The target is a DUF4936 domain-containing protein from Rhodocyclales, possibly a single domain of it: MNLSHYYIYYPVRIGLEADLARALYNALAELQAQTGIAGRVLRKADDPWTWMEIYENVTDVPAFDAALEQAIEHHGLLRFVDEGGRRHTERFVPCA

The starting binder is a nanobody, numbered sequentially along its chain: QVQLVESGGGLVQAGGSLRLSCAASGYIDENYKMGWYRQAPGKERELVAGINLRSGRLYYADSVKGRFTISRDNAKNTVYLQMNSLKPEDTAVYYCAAGNLLTIFGSYWGQGTQVTVSS

Here is the predicted structure of the unmutated complex.
């Protein structure tokens, strides 16, 4: 069974970075409790507004997608995406 | 490739005014946002003001609300920071930043311009 790896990035609304960090802390805890997947959050080094969520080693894609959608809604994560931008979700699998 | 050049910094007495400019040498359209950050000696860089070029929405840090105004040139490659009623605590290097709303590419910082407010 192939493992899936999620790389999710978006432009954060100017000035809401601290609020987003708090919301993500709670969302990551919820996702880990529900799915066993420990997420990570990074900021692009040379860009004060681009953040990335990383969730790796996902075995049950439908279940993880449902849990992620629920966490996004419960914690209002879409509110932190800047106007004109969007939440980009990229799912990768091993090449071979 | 976008390059950002700040200008307008200098030495000013408390209560005075300065106008900072951030000129972009490359293409900047409505898919960008721009902002001003400042860094005082020994402190972290902090967001001062920002503008989303798509929506026109503005942001100001609480410490500068009512004193600073961010605006955009109609020619669209320059943003300004009008700084009124300056205080010694506004002393810092001011940096312009630009970020793309659609991609993780096209993000830039300027070199900074010094603002010094004497009492």
């Amino acid at each position: 069974m192939n493992l899936s790896h999620y790389y999710i990035y978006y432009p954060v609304r100017i000035g809401l970075e601290a609020d987003l960090a708090r919301a993500l802390y709670n969302a990551l805890a919820e996702l880990q409790a529900q799915t066993g997947i420990a997420g990570r959050v990074l900021r692009k080094a040379d860009d004060p507004w681009t953040w990335m969520e990383i969730y790796e080693n996902v075995t049950d894609v439908p279940a993880f997608d449902a849990a992620l959608e629920q966490a996004i809604e419960h914690h209002g994560l879409l509110r932190f995406v800047d106007e004109g931008g969007r939440r980009h979700t990229e799912r990768f699998v091993p090449c071979a | 490739q976008v390059q950002l050049v700040e200008s307008g910094g200098g030495l000013v007495q408390a209560g005075g005014s300065l106008r900072l400019s951030c000129a972009a040498s490359g293409y900047i359209d409505e898919n960008y946002k721009m902002g001003w950050y400042r860094q005082a000696p020994g402190k972290e860089r902090e967001l001062v003001a920002g503008i989303n070029l798509r929506s026109g929405r503005l942001y100001y840090a609480d410490s500068v609300k009512g004193r600073f105004t961010i605006s955009r040139d109609n020619a669209k490659n320059t943003v300004y920071l009008q700084m009124n009623s300056l205080k010694p605590e506004d002393t810092a290097v001011y940096y312009c930043a630009a970020g793309n709303l659609l991609t993780i590419f096209g993000s830039y910082w300027g070199q900074g311009t010094q603002v010094t407010v004497s009492s």

The site combines target strand residues, including Tyr9, Pro11, Thr50 and His88, with three loop stretches: Val12 to Gly15, Lys44 to Trp49, and Asp82 to Arg86. The nanobody meets it with all three CDR loops and part of its framework. All structures and binding effects here come from computer prediction, with none measured in a laboratory. Swapped residues always belong to the binder, and the partners they touch belong to the target.

What happens with Asn52Ser, Phe105Leu and Gly106Glu together? In CDR2, Asn52 hydrogen-bonds to the target's Asp82 and Glu83 backbone. In CDR3, Phe105 grazes Lys44, and Gly106 has no steady partner.

Prediction: The variant ranks far lower, and the starting design stays. No reliable binding pose emerges, so there are no new contacts to read and no single swap to blame.

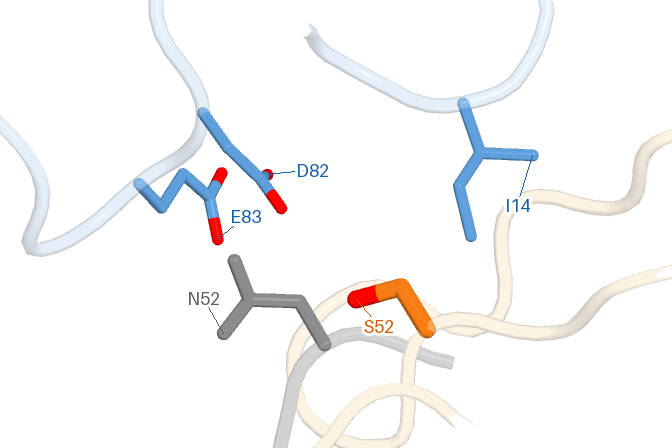
Asn52Ser with the target's Ile14, Asp82 and Glu83, showing the old side chain in gray, the new one in orange and target residues in blue. In every panel, a dashed line is a polar contact in that particular model; the text follows the consensus of the predictions, so the two can differ.

How do Leu101Val and Ile104Pro fare in CDR3? Leu101 rests against the target's Pro11 and Asp82. Ile104 lies on Tyr9 and Thr50, with a backbone hydrogen bond to Lys44.

Prediction: The modelled interaction gets weaker. Val101 trades Pro11 for Gly84, while Pro104 spreads across Tyr9, Tyr10, Pro11, Thr50 and His88, moving its backbone bond to Thr50. The binder's Leu102 loses a backbone bond to His88, which may help offset the wider packing.

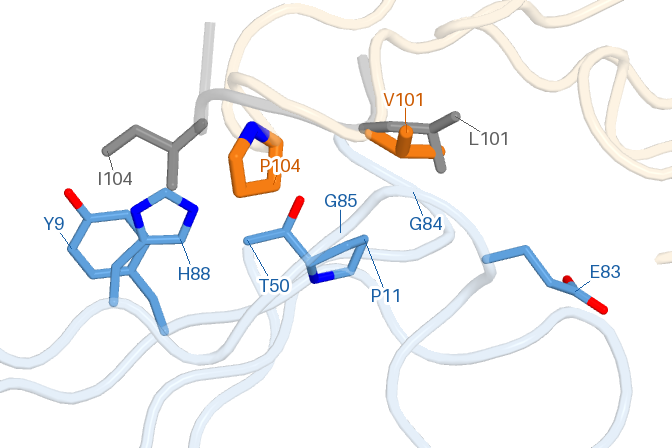
Ile104Pro and Leu101Val near the target's Tyr9, Pro11, Thr50, Gly84 and His88.

Still from the starting design, what about Phe105Tyr with Ser107Lys? Phe105 only brushes the target's Lys44, while Ser107, also in CDR3, touches and hydrogen-bonds to Asp47.

Prediction: The pair is predicted to be very harmful, leaving no trustworthy pose. Lysine might seem a natural partner for Asp47, but it is long and Lys44 is nearby. Crowding or repulsion is possible, though unconfirmed.

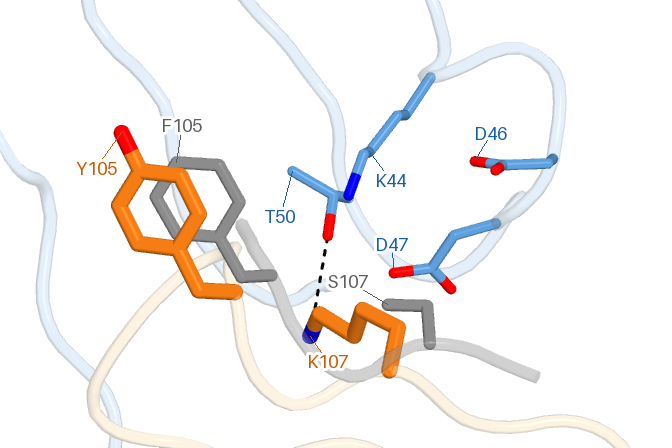
Ser107Lys and Phe105Tyr beside the target's Lys44, Asp46 and Asp47.

What if Lys33Arg joins Ile104Pro and Phe105Leu? Lys33, in CDR1, forms a salt bridge with the target's Asp82, bonds to the Val12 backbone and touches Ile14 and Trp49. Ile104 contacts Tyr9, Thr50 and Lys44, and Phe105 skims Lys44.

Prediction: This variant ranks higher and becomes the best design so far, with all three swaps carried forward. Arg33 keeps the salt bridge and bonds to the backbones of both Val12 and Trp49, as its multiple hydrogen-bond donors allow. Pro104 covers Tyr9, Tyr10, Pro11 and His88 and bonds to Thr50, while Leu105 lies on Tyr9 and takes over the backbone bond to Lys44. A closer fit along the strands probably contributes, but the credit cannot be divided.

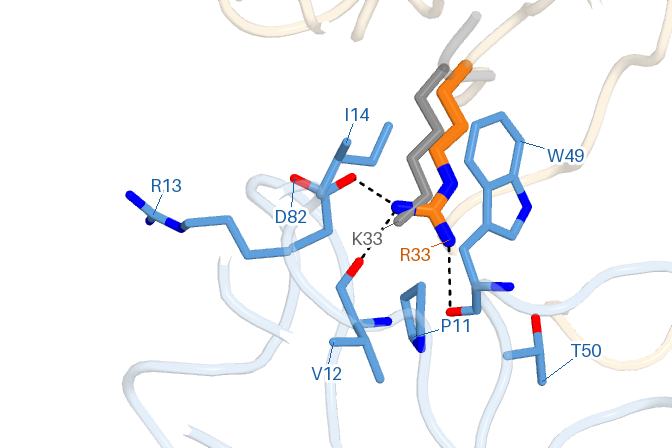
Lys33Arg among the target's Pro11, Val12, Ile14, Trp49 and Asp82.

On this new background, what do Leu101Ile and Leu105Ala do? Leu101 sits against the target's Pro11 and Asp82, and Leu105 contacts Tyr9 and Lys44.

Prediction: They are predicted to impair binding severely, and no dependable pose is found. Isoleucine branches closer to the backbone than leucine, and alanine removes most of a side chain, so either could spoil the packing.

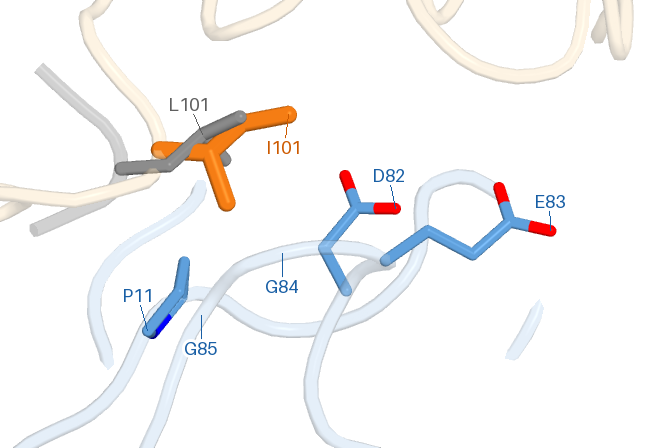
Leu101Ile near the target's Pro11, Asp82 and Gly84.

How about Pro104His with Leu105Met? Pro104 spans the target's Tyr9, Tyr10, Pro11 and His88 and bonds to Thr50. Leu105 holds Tyr9 and Lys44.

Prediction: The modelled interaction becomes much weaker. His104 retains only Tyr9 from that patch and shifts its backbone bond to Lys44, which Met105 hardly reaches. Proline's compact, rigid ring may hold the loop against the strands in a way histidine cannot.

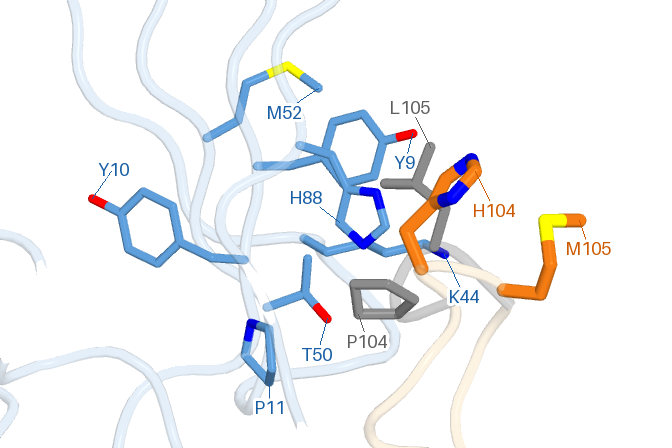
Pro104His and Leu105Met near the target's Tyr9, Pro11, Lys44, Thr50 and His88.

What follows from Arg57Lys and Leu101Asn? Arg57, in CDR2, now forms a salt bridge with the target's Glu83, while lying near the similarly charged Arg13. Leu101 covers Pro11 and Asp82.

Prediction: The combination is predicted to be strongly deleterious. Lys57 loses the salt bridge but remains near Arg13. Asn101 keeps its packing partners and adds hydrogen bonds to Asp82 and the Glu83 backbone. Those bonds may not repay the cost of burying a polar group, or the lost charge pair.

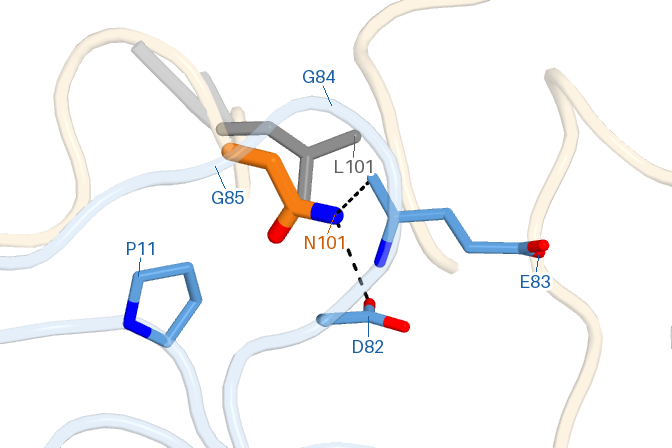
Leu101Asn with the target's Pro11, Asp82 and Glu83.

Where do Asn52Arg, Arg57Val and Ser107Gly lead? Asn52 bonds to the target's Asp82 and Glu83, and Arg57 pairs with Glu83. Ser107 now only grazes Lys44, Asp46 and Asp47.

Prediction: The variant ranks far lower, without a credible pose. Moving the positive charge from position 57 to 52 may crowd the acidic loop, but no contacts are available to check this.

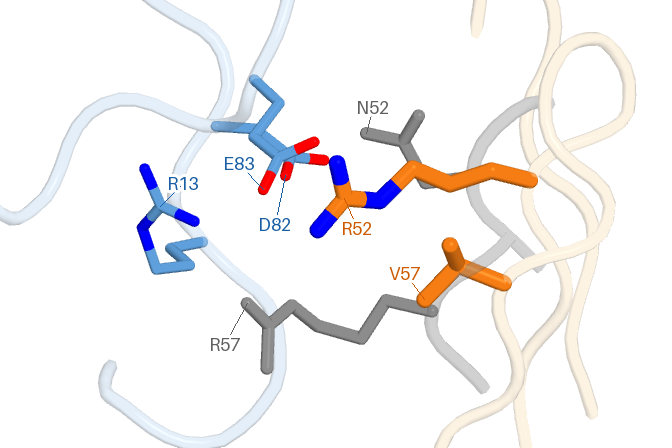
Asn52Arg and Arg57Val near the target's Arg13, Asp82 and Glu83.

What about Gly99Thr and Gly106Glu? Neither of these CDR3 glycines makes steady contact with the target.

Prediction: The pair is predicted to improve binding, and both swaps enter the best design so far. Thr99 gains a hydrogen bond to the target's Asp47, a good match of hydroxyl to carboxylate, while Glu106 has no steady partner. Replacing glycines may also stiffen the loop, so the new bond need not be the whole explanation.

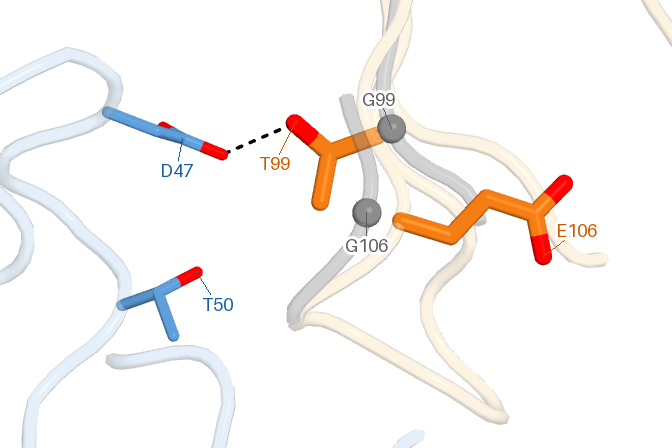
Gly99Thr and Gly106Glu with the target's Asp47 and Thr50.

With those in place, what do Arg57Ile and Leu101Val bring? Arg57 lies between the target's Arg13 and Glu83, and Leu101 still meets Pro11 and Asp82.

Prediction: They are predicted to be very harmful. Ile57 leans on Ile14, Val101 exchanges Asp82 for Gly84, and the binder's Ser55 loses its bond to Glu83. Giving up both polar links to Glu83 probably costs more than escaping Arg13 saves.

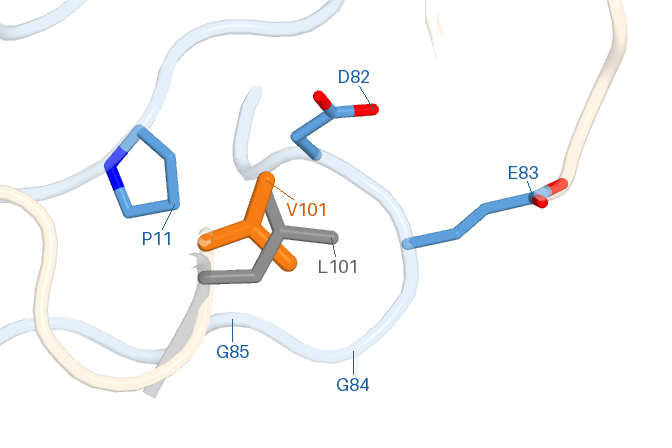
Leu101Val beside the target's Pro11, Asp82 and Gly84.

How does the trio Asn52Ser, Leu101Val and Leu102Ser compare? Asn52 bonds to the target's Asp82 and Glu83, Leu101 touches Pro11 and Asp82, and Leu102 bonds to His88 through its backbone.

Prediction: The trio is predicted to be roughly neutral and is not adopted. Ser52 just brushes Ile14, Val101 adds Gly84, and Ser102 keeps the backbone bond. The binder's Arg33 switches its salt bridge from Asp82 to Asp47, so gains and losses may balance.

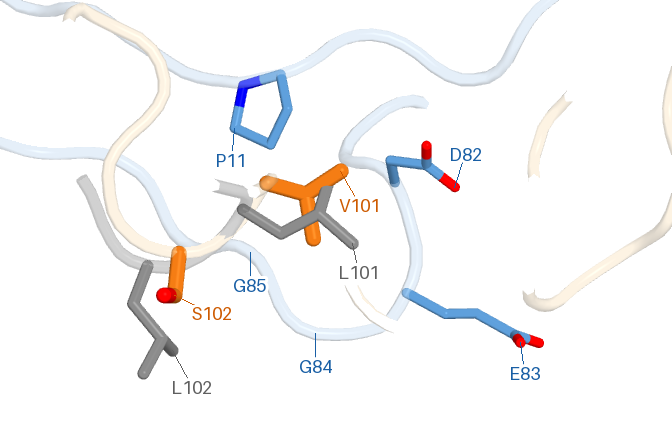
Leu101Val and Leu102Ser near the target's Pro11, Asp82 and Gly84.

And if Met34Phe accompanies Asn52Ser and Leu101Val? Met34, in CDR1, has no steady target contact. Asn52 and Leu101 both meet Asp82, and also Glu83 and Pro11 respectively.

Prediction: This set is predicted to be harmless but no advance, so the best design so far stands. Phe34 grazes Trp49, Ser52 lacks the asparagine's bonds, and Val101 extends to Gly84 and Gly85. The added packing may compensate for the missing bonds.

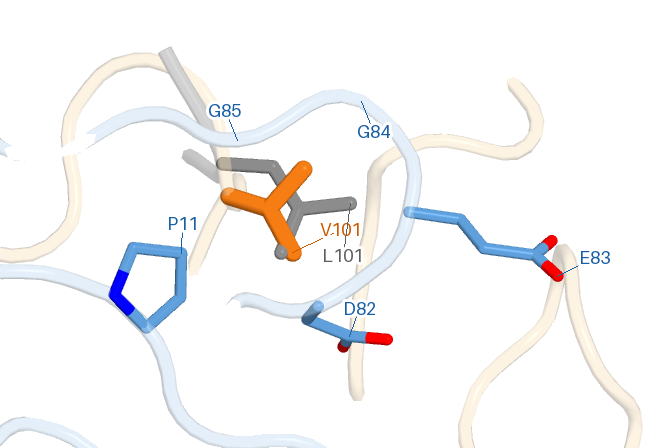
Leu101Val with the target's Pro11, Asp82, Gly84 and Gly85.

What comes of combining Arg57Ile, Leu101Val and Leu102Ser? The original residues supply the salt bridge to the target's Glu83, packing against Pro11 and Asp82, and the backbone bond to His88.

Prediction: The modelled interaction weakens. Ile57 touches Ile14, Val101 touches Pro11 and Gly84, and Ser102 preserves the His88 bond. The binder's Arg33 leaves Asp82 for Asp47, suggesting a looser hold on the Asp82 loop. The drop is smaller than without Leu102Ser, for reasons the contacts leave unclear.

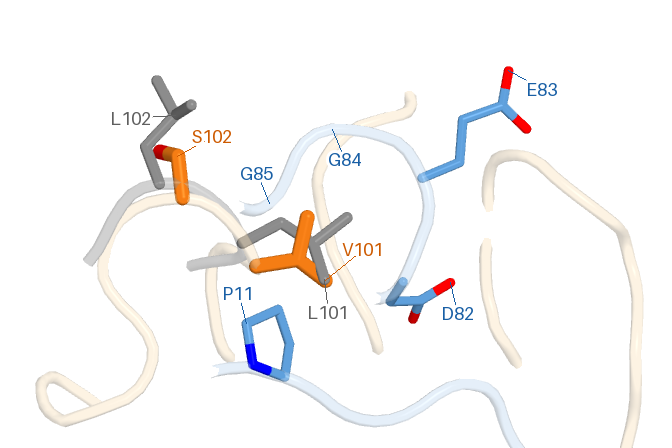
Leu101Val and Leu102Ser alongside the target's Pro11, Glu83 and Gly84.

What if Thr103Arg joins Asn52Ser and Leu101Val? Thr103, in CDR3, has no regular partner, whereas Asn52 bonds to the target's Asp82 and Glu83 and Leu101 meets Pro11 and Asp82.

Prediction: The variant ranks lower. Arg103 finds no steady partner either, Ser52 skims Ile14 and Asp82, and Val101 adds Gly84. Since the other two swaps were tolerated in different company, the arginine is a suspect, though the contacts do not explain why.

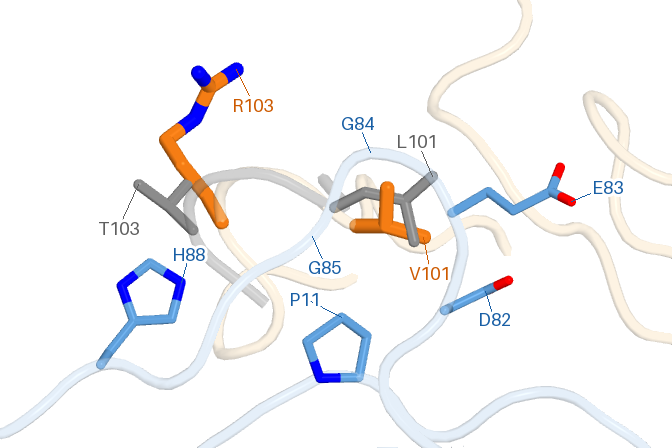
Leu101Val and Thr103Arg near the target's Pro11, Asp82, Gly84 and His88.

How do Arg57Ile and Leu102Ser behave with Leu101 retained? Arg57 pairs with the target's Glu83 close to Arg13, and Leu102 bonds to His88.

Prediction: They are predicted to impair binding. Ser102 keeps the backbone bond, but Ile57 merely grazes Arg13, and the binder's Ser55 lets go of Glu83. Lost polar contact with Glu83 is again a plausible cause.

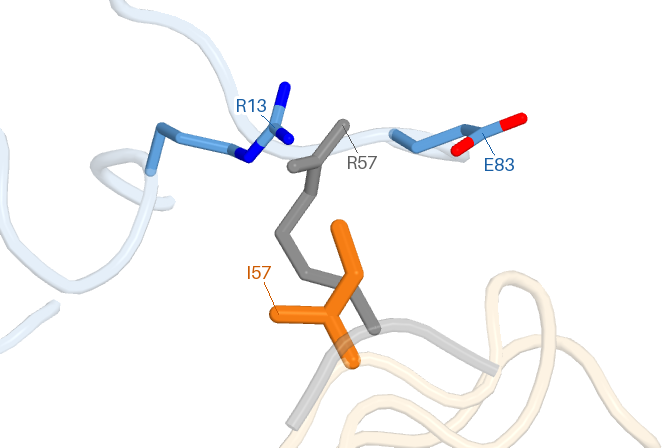
Arg57Ile with the target's Arg13 and Glu83.

What do Leu101Val and Leu102Ser do on their own? Leu101 contacts the target's Pro11 and Asp82, and Leu102 its His88.

Prediction: The pair is predicted to be deleterious. Val101 swaps Asp82 for Gly84, and Ser102 bonds to the Gly84 backbone as well as His88, but the binder's Asn52 loses its Glu83 bond. Adding Asn52Ser to this pair gave a neutral result earlier, so the preferred size at position 52 seems to depend on its neighbours.

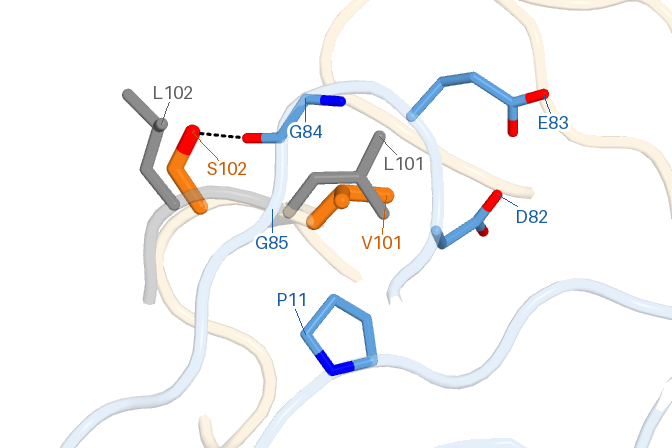
Leu101Val and Leu102Ser facing the target's Pro11, Asp82, Glu83 and Gly84.

The overall best design carries Lys33Arg, Gly99Thr, Ile104Pro, Phe105Leu and Gly106Glu. It ranks far higher than the start, with moderate confidence in its predicted interface: QVQLVESGGGLVQAGGSLRLSCAASGYIDENYRMGWYRQAPGKERELVAGINLRSGRLYYADSVKGRFTISRDNAKNTVYLQMNSLKPEDTAVYYCAATNLLTPLESYWGQGTQVTVSS

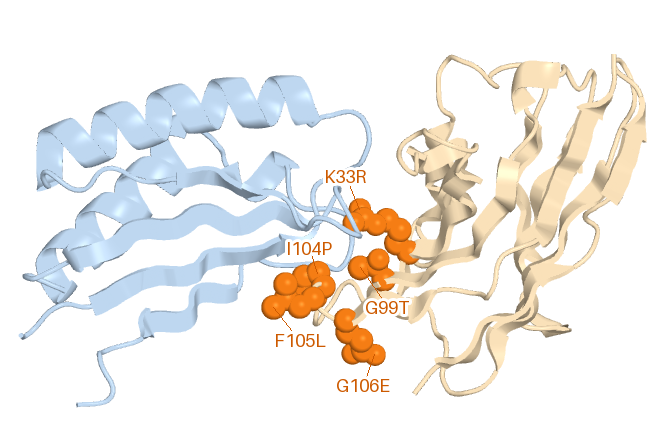
The final complex, with the target pale blue, the binder pale orange and side chains that differ from the start as orange spheres.

So what does this target want? The predictions favor compact, nonpolar side chains over its strands: binder Leu101 on Pro11, Pro104 across Tyr9 to Pro11 and His88, and Leu105 on Tyr9 and Lys44, secured by backbone bonds from positions 102 and 104. At its acidic residues they favor polar partners: Arg33 for Asp82, Thr99 for Asp47, and Asn52, Ser55 and Arg57 around Asp82 and Glu83. Binder framework residues Tyr37 and Leu47 cover the target's Trp49.

The predictions argue against replacing Arg57, since every variant doing so ranks lower, and against isoleucine or asparagine at 101, histidine at 104, alanine or methionine at 105, and lysine at 107. Valine at 101 at best breaks even, and only alongside Ser52. Because every swap was tried in combination, these preferences describe residues that work together more surely than any one alone.